Mutating a minibinder against an ASCH domain-containing protein

The target is an ASCH domain-containing protein from Rhodospirillales, or possibly one domain of it.

Target sequence: MARTEDILISVHPRHVDSMLSGRKTVELRRRPLKLSAGCRVWIYCTLPRGSVEAIGVVAEVVAAAPSVIWRDYGEQCGITKAEFDAYYEGAGTAYVVVFSLVTKLPSTFALGEIRRHLASFQPPQFFKRLLADGPELNLFNSALPLPVAA

Starting minibinder sequence: MNLRPEDYTNPNKLLSDVYEEAGIKPEELAKDGYTFEKLAEIVRKILRKYGFSEEMVEKVLKMLRKDYQII

Structure prediction before any mutation:
Amino acid sequence: MARTEDILISVHPRHVDSMLSGRKTVELRRRPLKLSAGCRVWIYCTLPRGSVEAIGVVAEVVAAAPSVIWRDYGEQCGITKAEFDAYYEGAGTAYVVVFSLVTKLPSTFALGEIRRHLASFQPPQFFKRLLADGPELNLFNSALPLPVAA
Amino acid sequence: MNLRPEDYTNPNKLLSDVYEEAGIKPEELAKDGYTFEKLAEIVRKILRKYGFSEEMVEKVLKMLRKDYQII
């Protein structure tokens, strides 16, 4: 059975809040990403919250000129046009992750709690891949509800 | 490759070529364990080796920070 790789990304608290409210449904990048539709994206909310708080599901990845991305996704970016233009200064292509869903975890994982289980854990500066059946993914999956047995 | 300062006005394009010179695939940065600080050191070394001005070095590092920016 093929397994989908999960990733963990770091997101500032303001943007996590926008994702959870539904105002931000896309993640912007300046470089290509190797993500597939259906990929699960775990979201670490950076300091001062410092916790894994949410999970998103990738609907698609889009690459286009920044002006095209703003036209098509600008109201879903959770930032102003000025912030968008500054981010893409000098770039001919914008790379966009579109989420079909971003869900708040029922139980969140503060950084100190993660490190009690995984002493060497470092939140990513950018993103990191989570190994299938690895200890990080096993810990984070424990926050998801289990099916109710009949 | 031979990076000549006179060939570059766009620091983002220069950063792309620095990635190539260093053998770094930006889509795999997390896999290879590259932090911003580690990459910044590599970028400085390469650009200084090829004689780029400190002004251009700082502009390229600004682009690198944007690559790591959470937005």
């Amino acid at each position: 059975m093929a397994r989908t790789e999960d990733i963990l990304i770091s997101v500032h608290p303001r943007h996590v809040d926008s994702m959870l409210s539904g105002r931000k449904t896309v993640e912007l990048r300046r470089r290509p990403l190797k993500l597939s539709a259906g990929c699960r994206v775990w979201i670490y909310c950076t300091l001062p919250r410092g916790s894994v708080e949410a999970i998103g599901v990738v609907a698609e990845v889009v690459a286009a000129a920044p002006s095209v991305i703003w036209r098509d996704y600008g109201e879903q970016c959770g930032i102003t046009k000025a912030e968008f233009d500054a981010y893409y200064e000098g770039a001919g292509t914008a790379y966009v992750v579109v989420f079909s869903l971003v869900t708040k975890l029922p139980s969140t994982f503060a950084l100190g709690e993660i490190r009690r289980h995984l002493a060497s854990f470092q939140p990513p500066q950018f993103f990191k891949r989570l190994l299938a059946d690895g200890p990080e993914l096993n810990l984070f999956n424990s926050a998801l509800p289990l099916p109710v047995a009949a | 490759m031979n990076l000549r300062p006179e060939d570059y006005t766009n620091p983002n394009k220069l950063l792309s070529d620095v990635y190539e010179e260093a053998g770094i695939k930006p889509e795999e940065l997390a896999k290879d364990g590259y932090t911003f600080e580690k990459l910044a050191e590599i970028v400085r070394k390469i650009l200084r080796k090829y004689g780029f001005s400190e002004e251009m070095v700082e502009k390229v590092l600004k682009m690198l920070r944007k690559d790591y920016q959470i937005i």

Nothing here is assayed, and every structure and every effect on binding is a model's prediction.

Entry for N12->D + I70->N; relative to the starting design, predicted binding improves. Binder N12, in helix 1, hydrogen bonds to target R30 and R31, and aspartate turns these links into salt bridges. In the binder's tail, I70 rests against target S10 and V11, whereas N70 hydrogen bonds to target R29 and the backbone of S10 and F126. Both changes plausibly suit their polar surroundings, though their shares cannot be separated. This mutant becomes the working design.

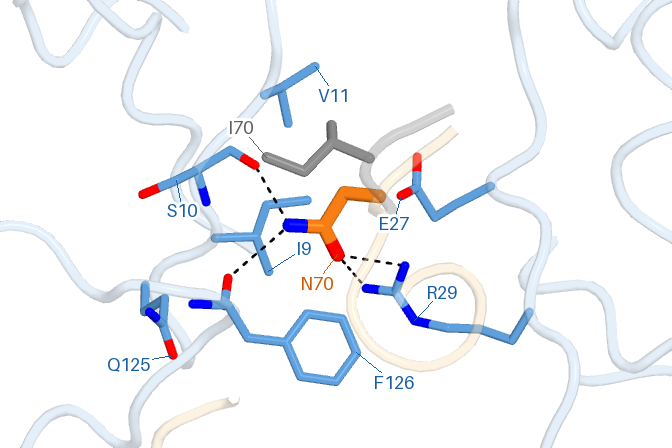
I70->N near target S10, V11, R29 and F126, with the old side chain gray, the new one orange and target residues blue. Throughout, dashed lines are the polar contacts of just the one model drawn; some don't hold up in repeat predictions, and the text doesn't count them.

E27->G + Q69->F likely makes a far looser binder than the working design. Beforehand, binder loop residue E27 lies against target K34, and Q69 grazes target L28, R29, Y87 and F126. The mutant cannot be placed reliably on the target, so its contacts offer no explanation.

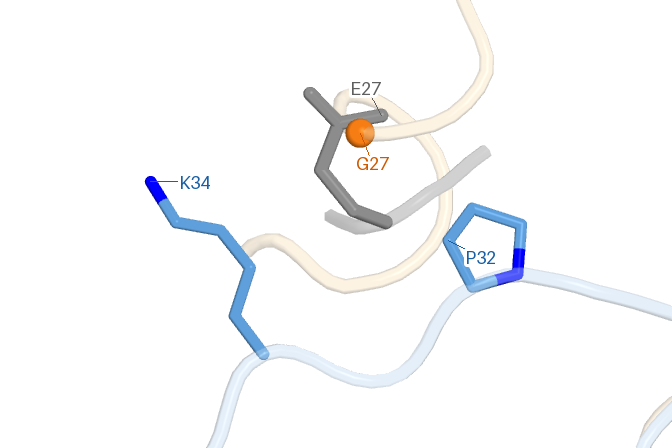
E27->G beside target P32 and K34.

Against the target, the D12->Y + K31->Q mutant is predicted to perform far worse than the working design. Tyrosine lies against target E89 and G90 without the salt bridges to R30 and R31, and binder S16 and Y19 also lose target R31. Binder loop residue Q31 newly touches target R129. The missing negative charge is a likely cause, though neither mutation is isolated.

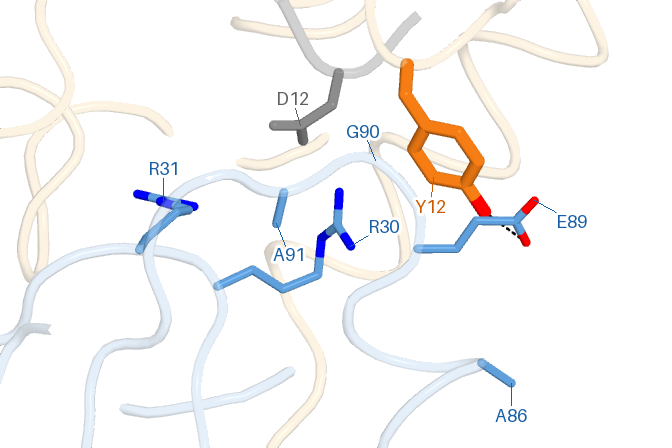
D12->Y with target R30, R31, E89 and G90.

With D7->N, the binder is expected to bind more tightly. Neither residue at this loop position makes lasting contact with the target. Binder E27 gains contact with target P32, but the contacts do not clearly explain the improvement. The mutation joins the working design.

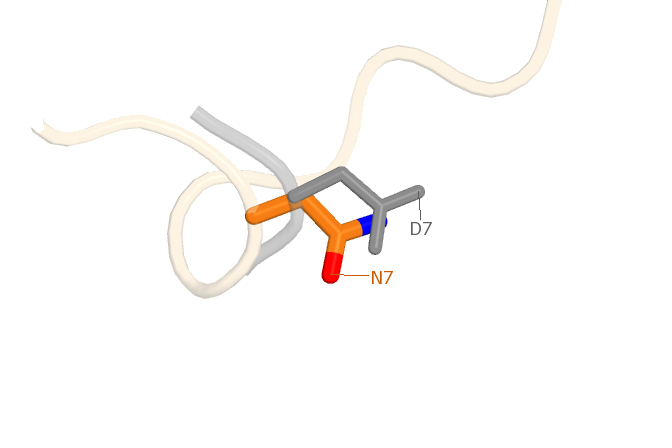
D7->N, with no target residue near enough to draw.

Entry for L47->A; relative to the working design, predicted binding deteriorates. This helix 2 position is off the interface before and after. Elsewhere, contacts are both gained and lost: binder K62 pairs with target E89, while binder N70 loses its bond to the target S10 backbone. Any effect seems indirect, and L47 stays.

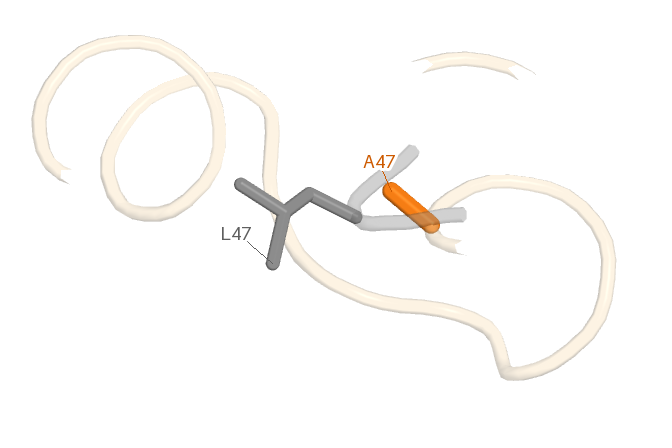
L47->A, with no target residue in drawing range.

M63->F + D67->N, both in helix 3, likely loosens binding greatly. Binder F63 settles against target R30 and G90, where methionine only brushed R30 and E89. Binder N67 hydrogen bonds to target R30, but the salt bridges to R30 and R31 vanish from both position 67 and binder D12. The added bulk apparently cannot make up for the lost charge pairing, and may itself do harm.

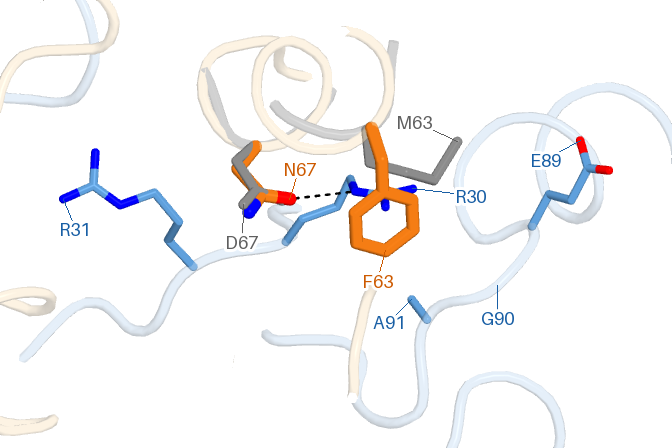
M63->F + D67->N with target R30, R31, E89 and G90.

The A30->G mutant is predicted to perform worse against the target than the working design. The binder's loop alanine rests on target F127, while glycine only skims F126 and F127. Binder K66 also loses target Y87. Removing the methyl group may cost a small hydrophobic contact or loosen the loop in this setting.

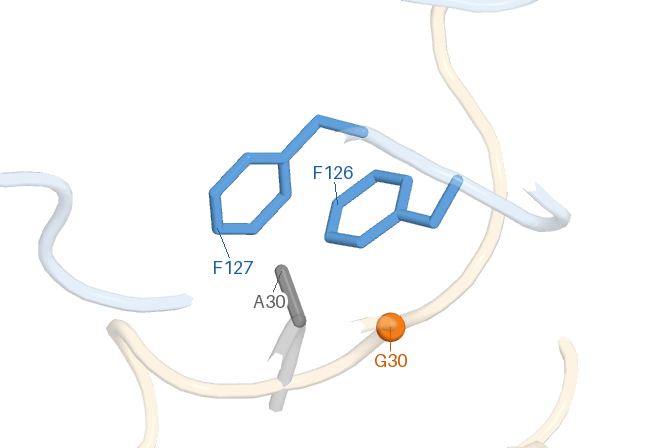
A30->G next to target F126 and F127.

With S16->L, the binder is expected to bind about as tightly. This helix 1 position trades a hydrogen bond to target R31 for nonpolar contact with it, and binder Y19 loses its hold on that arginine. The exchange appears roughly even, and the working design keeps S16.

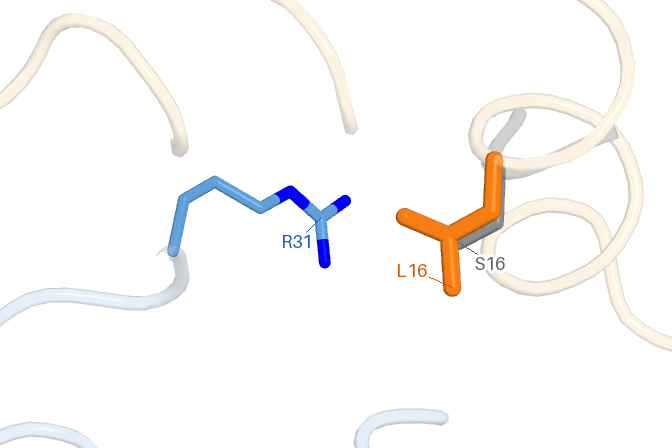
S16->L beside target R31.

Entry for D12->E; relative to the working design, predicted binding deteriorates sharply. Glutamate retains the salt bridges to target R30 and R31 and touches A91 as well as G90, so the contacts do not explain the drop. One inference is that the site needs aspartate's short reach along with its charge.

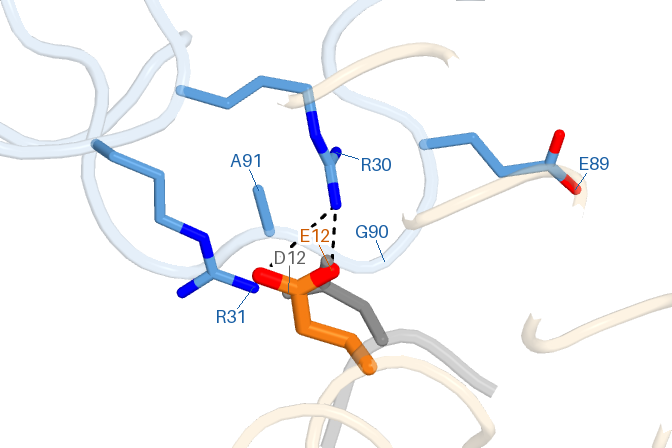
D12->E with target R30, R31, G90 and A91.

S16->L + L47->A likely leaves the binder neither tighter nor looser than the working design. Binder L16 again takes over from Y19 against target R31, A47 remains off the interface, and binder N70 newly touches target E27. The cost of L47->A alone disappears, so L47 is not indispensable. Neither mutation is kept.

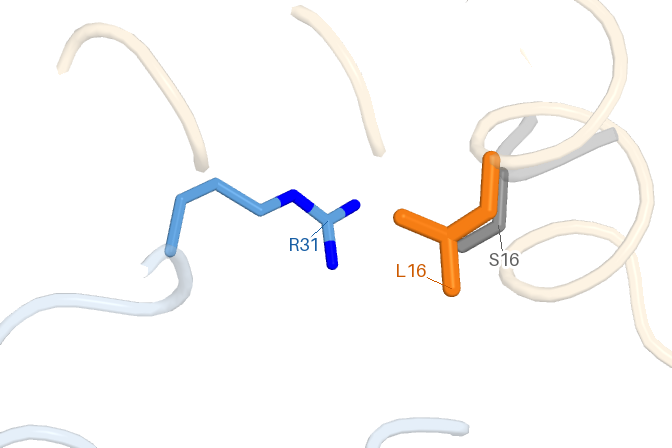
S16->L with target R31.

Against the target, the S16->L + A30->G mutant is predicted to perform on par with the working design. Binder L16 leans on target R31, and G30 has only glancing contact with target F126 and F127. Binder N70 gives up its bond to target R29 and meets V11 and H12. Leucine seems to offset the glycine penalty by an unclear route, and the working design is unchanged.

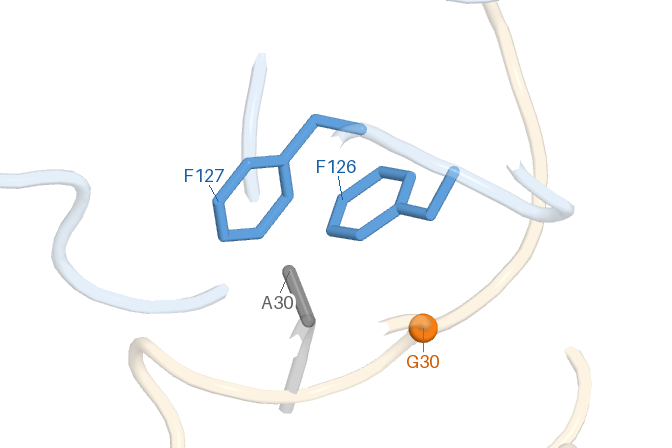
A30->G with target F126 and F127.

With D67->L, the binder is expected to bind far less tightly. Leucine still touches target R31 and hydrogen bonds to it through the backbone, but cannot form aspartate's salt bridges to R30 and R31. Binder D12 also loses its bridge to target R31, and binder K66 sits close to the similarly positive target R30. This suggests that D67 balances a crowded patch of positive charge.

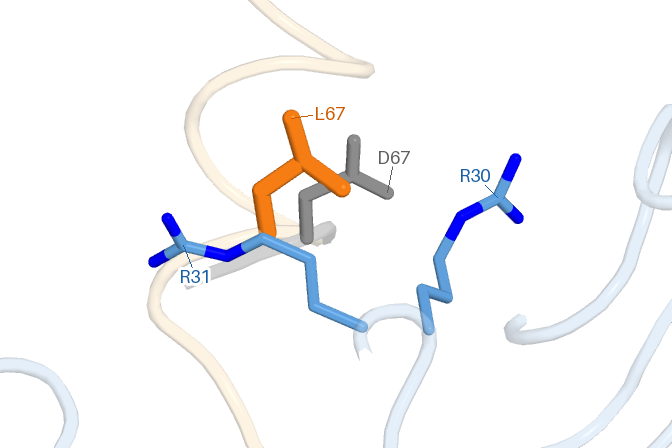
D67->L beside target R30 and R31.

Entry for E27->Q + Y68->S; relative to the working design, predicted binding deteriorates. Binder Q27 has a fainter contact with target P32 than glutamate had. In helix 3, S68 still meets target F126, but without an aromatic ring, and binder N70 no longer nestles against F126. Thinner packing at either site could be responsible.

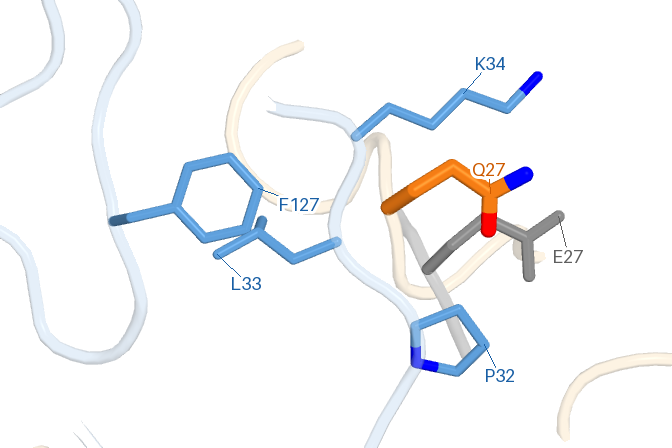
E27->Q near target P32, L33, K34 and F127.

K66->F likely makes a looser binder than the working design. Phenylalanine at this helix 3 position preserves contact with target R30 and Y87, but loses lysine's salt bridge to target E89 and hydrogen bond to the A86 backbone. The charged tip appears to contribute something that packing alone does not.

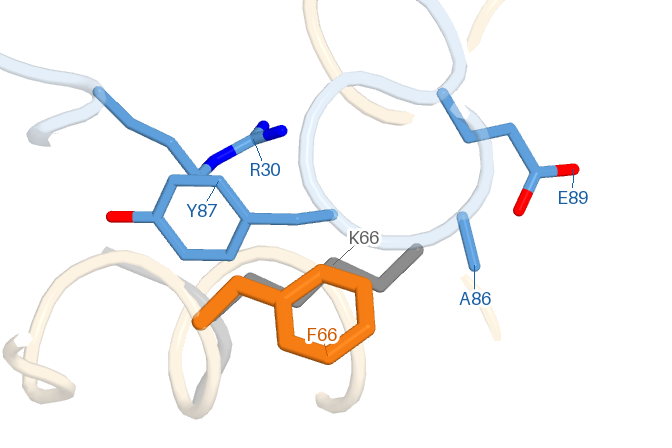
K66->F among target R30, A86, Y87 and E89.

The D67->P mutant is predicted to perform far worse against the target than the working design. No dependable bound arrangement emerges. Proline removes the charge that paired with target R30 and R31, and may also distort helix 3.

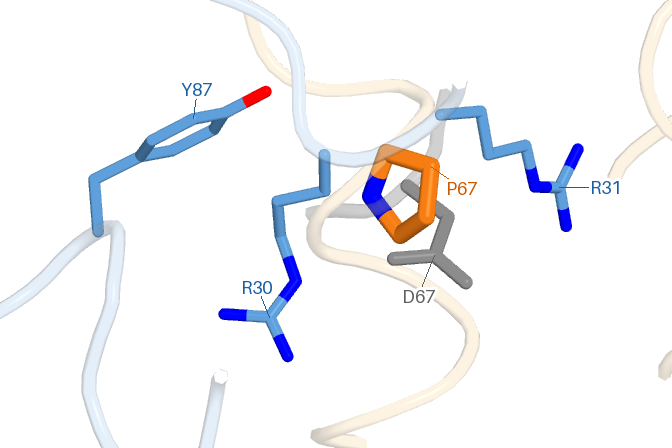
D67->P with target R30, R31 and Y87.

With I71->H, the binder is expected to bind much less tightly. Its last residue keeps backbone hydrogen bonds to target K24, E27 and L28 and still lies against L28 and Y87, while exchanging target H15 for I79. So small a shift hardly explains the loss, but polar histidine may suit this largely hydrophobic spot less well than isoleucine.

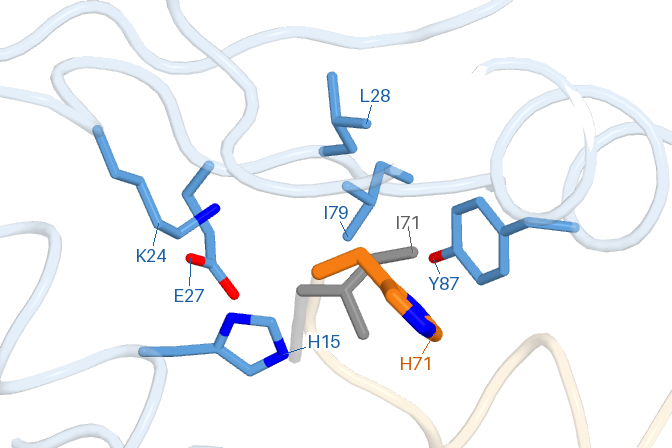
I71->H among target H15, L28, I79 and Y87.

Entry for Y19->R; relative to the working design, predicted binding deteriorates steeply. The helix 1 tyrosine lies along target R31. Arginine keeps that contact but sets one positive charge next to another, so repulsion is the likely cause. Binder K66 also loses target Y87, and binder I71 loses target H15.

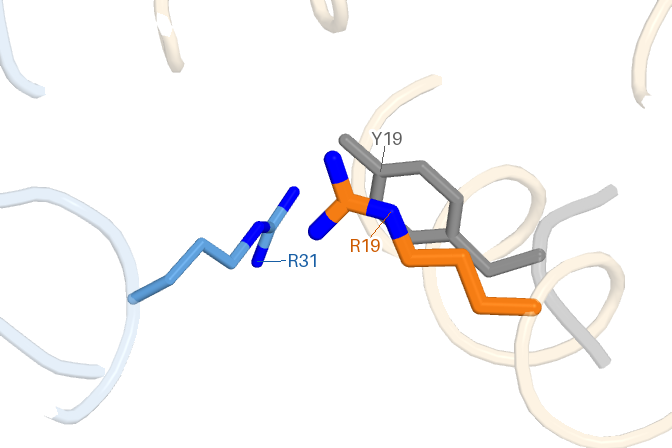
Y19->R beside target R31.

D12->E + L29->H likely makes a far looser binder than the working design. Beforehand, binder D12 bridges to target R30 and R31, and binder loop residue L29 lightly brushes target R31 and F126. The mutant's placement is too uncertain to interpret. Since D12->E is very costly alone, the part played by histidine is unknown.

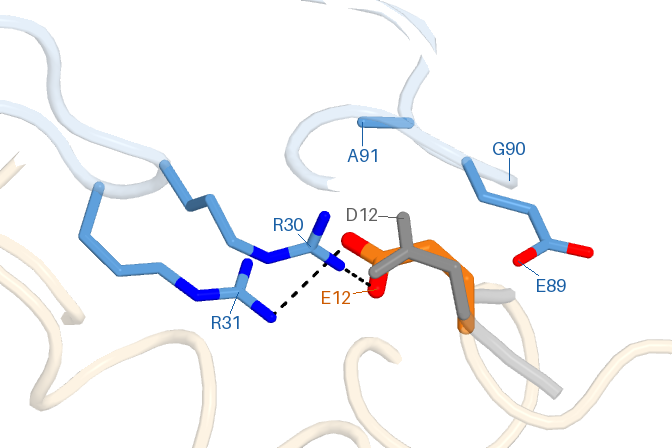
D12->E near target R30, R31, E89 and G90.

Against the target, the N70->S mutant is predicted to perform far worse than the working design. Serine hydrogen bonds to target E27 in place of asparagine's bonds to target R29 and the S10 and F126 backbone. Neighbouring binder I71 loses its backbone bonds to target E27 and L28 and its contact with H15. Serine is probably too short to hold the tail in position.

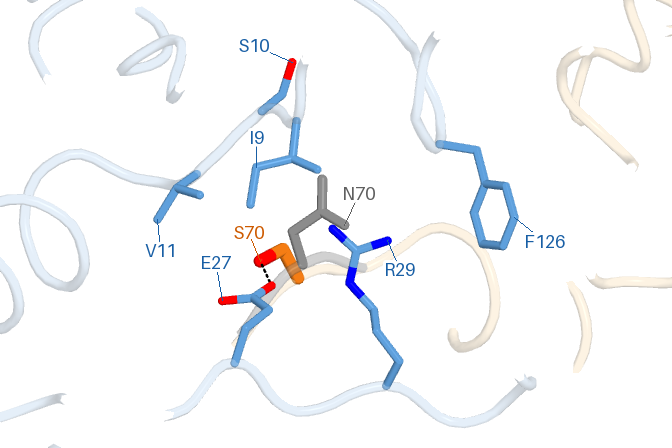
N70->S with target S10, E27, R29 and F126.

The best design overall carries D7->N + N12->D + I70->N. It is predicted to bind far better than the start, and its interface is modelled with confidence.

Final sequence: MNLRPENYTNPDKLLSDVYEEAGIKPEELAKDGYTFEKLAEIVRKILRKYGFSEEMVEKVLKMLRKDYQNI

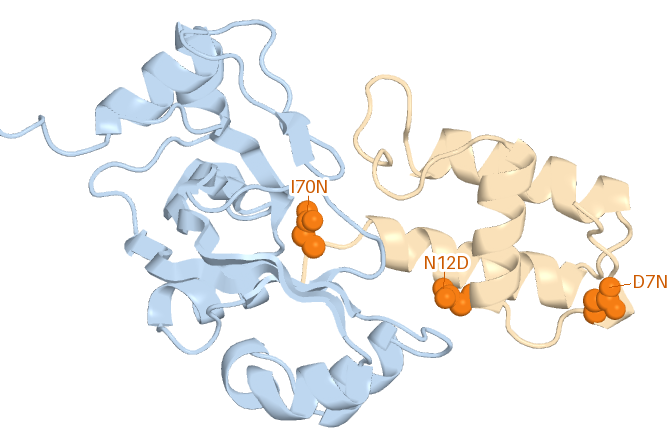
The whole final complex, with the target pale blue, the binder pale orange and side chains that differ from the start as orange spheres.

The predictions favor a binder that meets target R30 and R31 with aspartates at positions 12 and 67. They disfavor removing either charge, lengthening position 12 to glutamate, or replacing binder Y19 with a positive residue. In the binder's tail, they favor asparagine at 70 for hydrogen bonds to target R29 and nearby backbone, and hydrophobic isoleucine at 71 against target L28 and Y87. Serine at 70 and histidine at 71 fare poorly.

Around this core, the predictions favor lysine at binder position 66, facing target E89 and A86, and asparagine at 7, for reasons the contacts leave open. Binder position 16 accepts serine or leucine, and trimming A30 or L47 carries a predicted cost unless L16 is present. Binder E27, Y68 and Q69 are safest left alone, though the evidence for them comes only from paired mutations.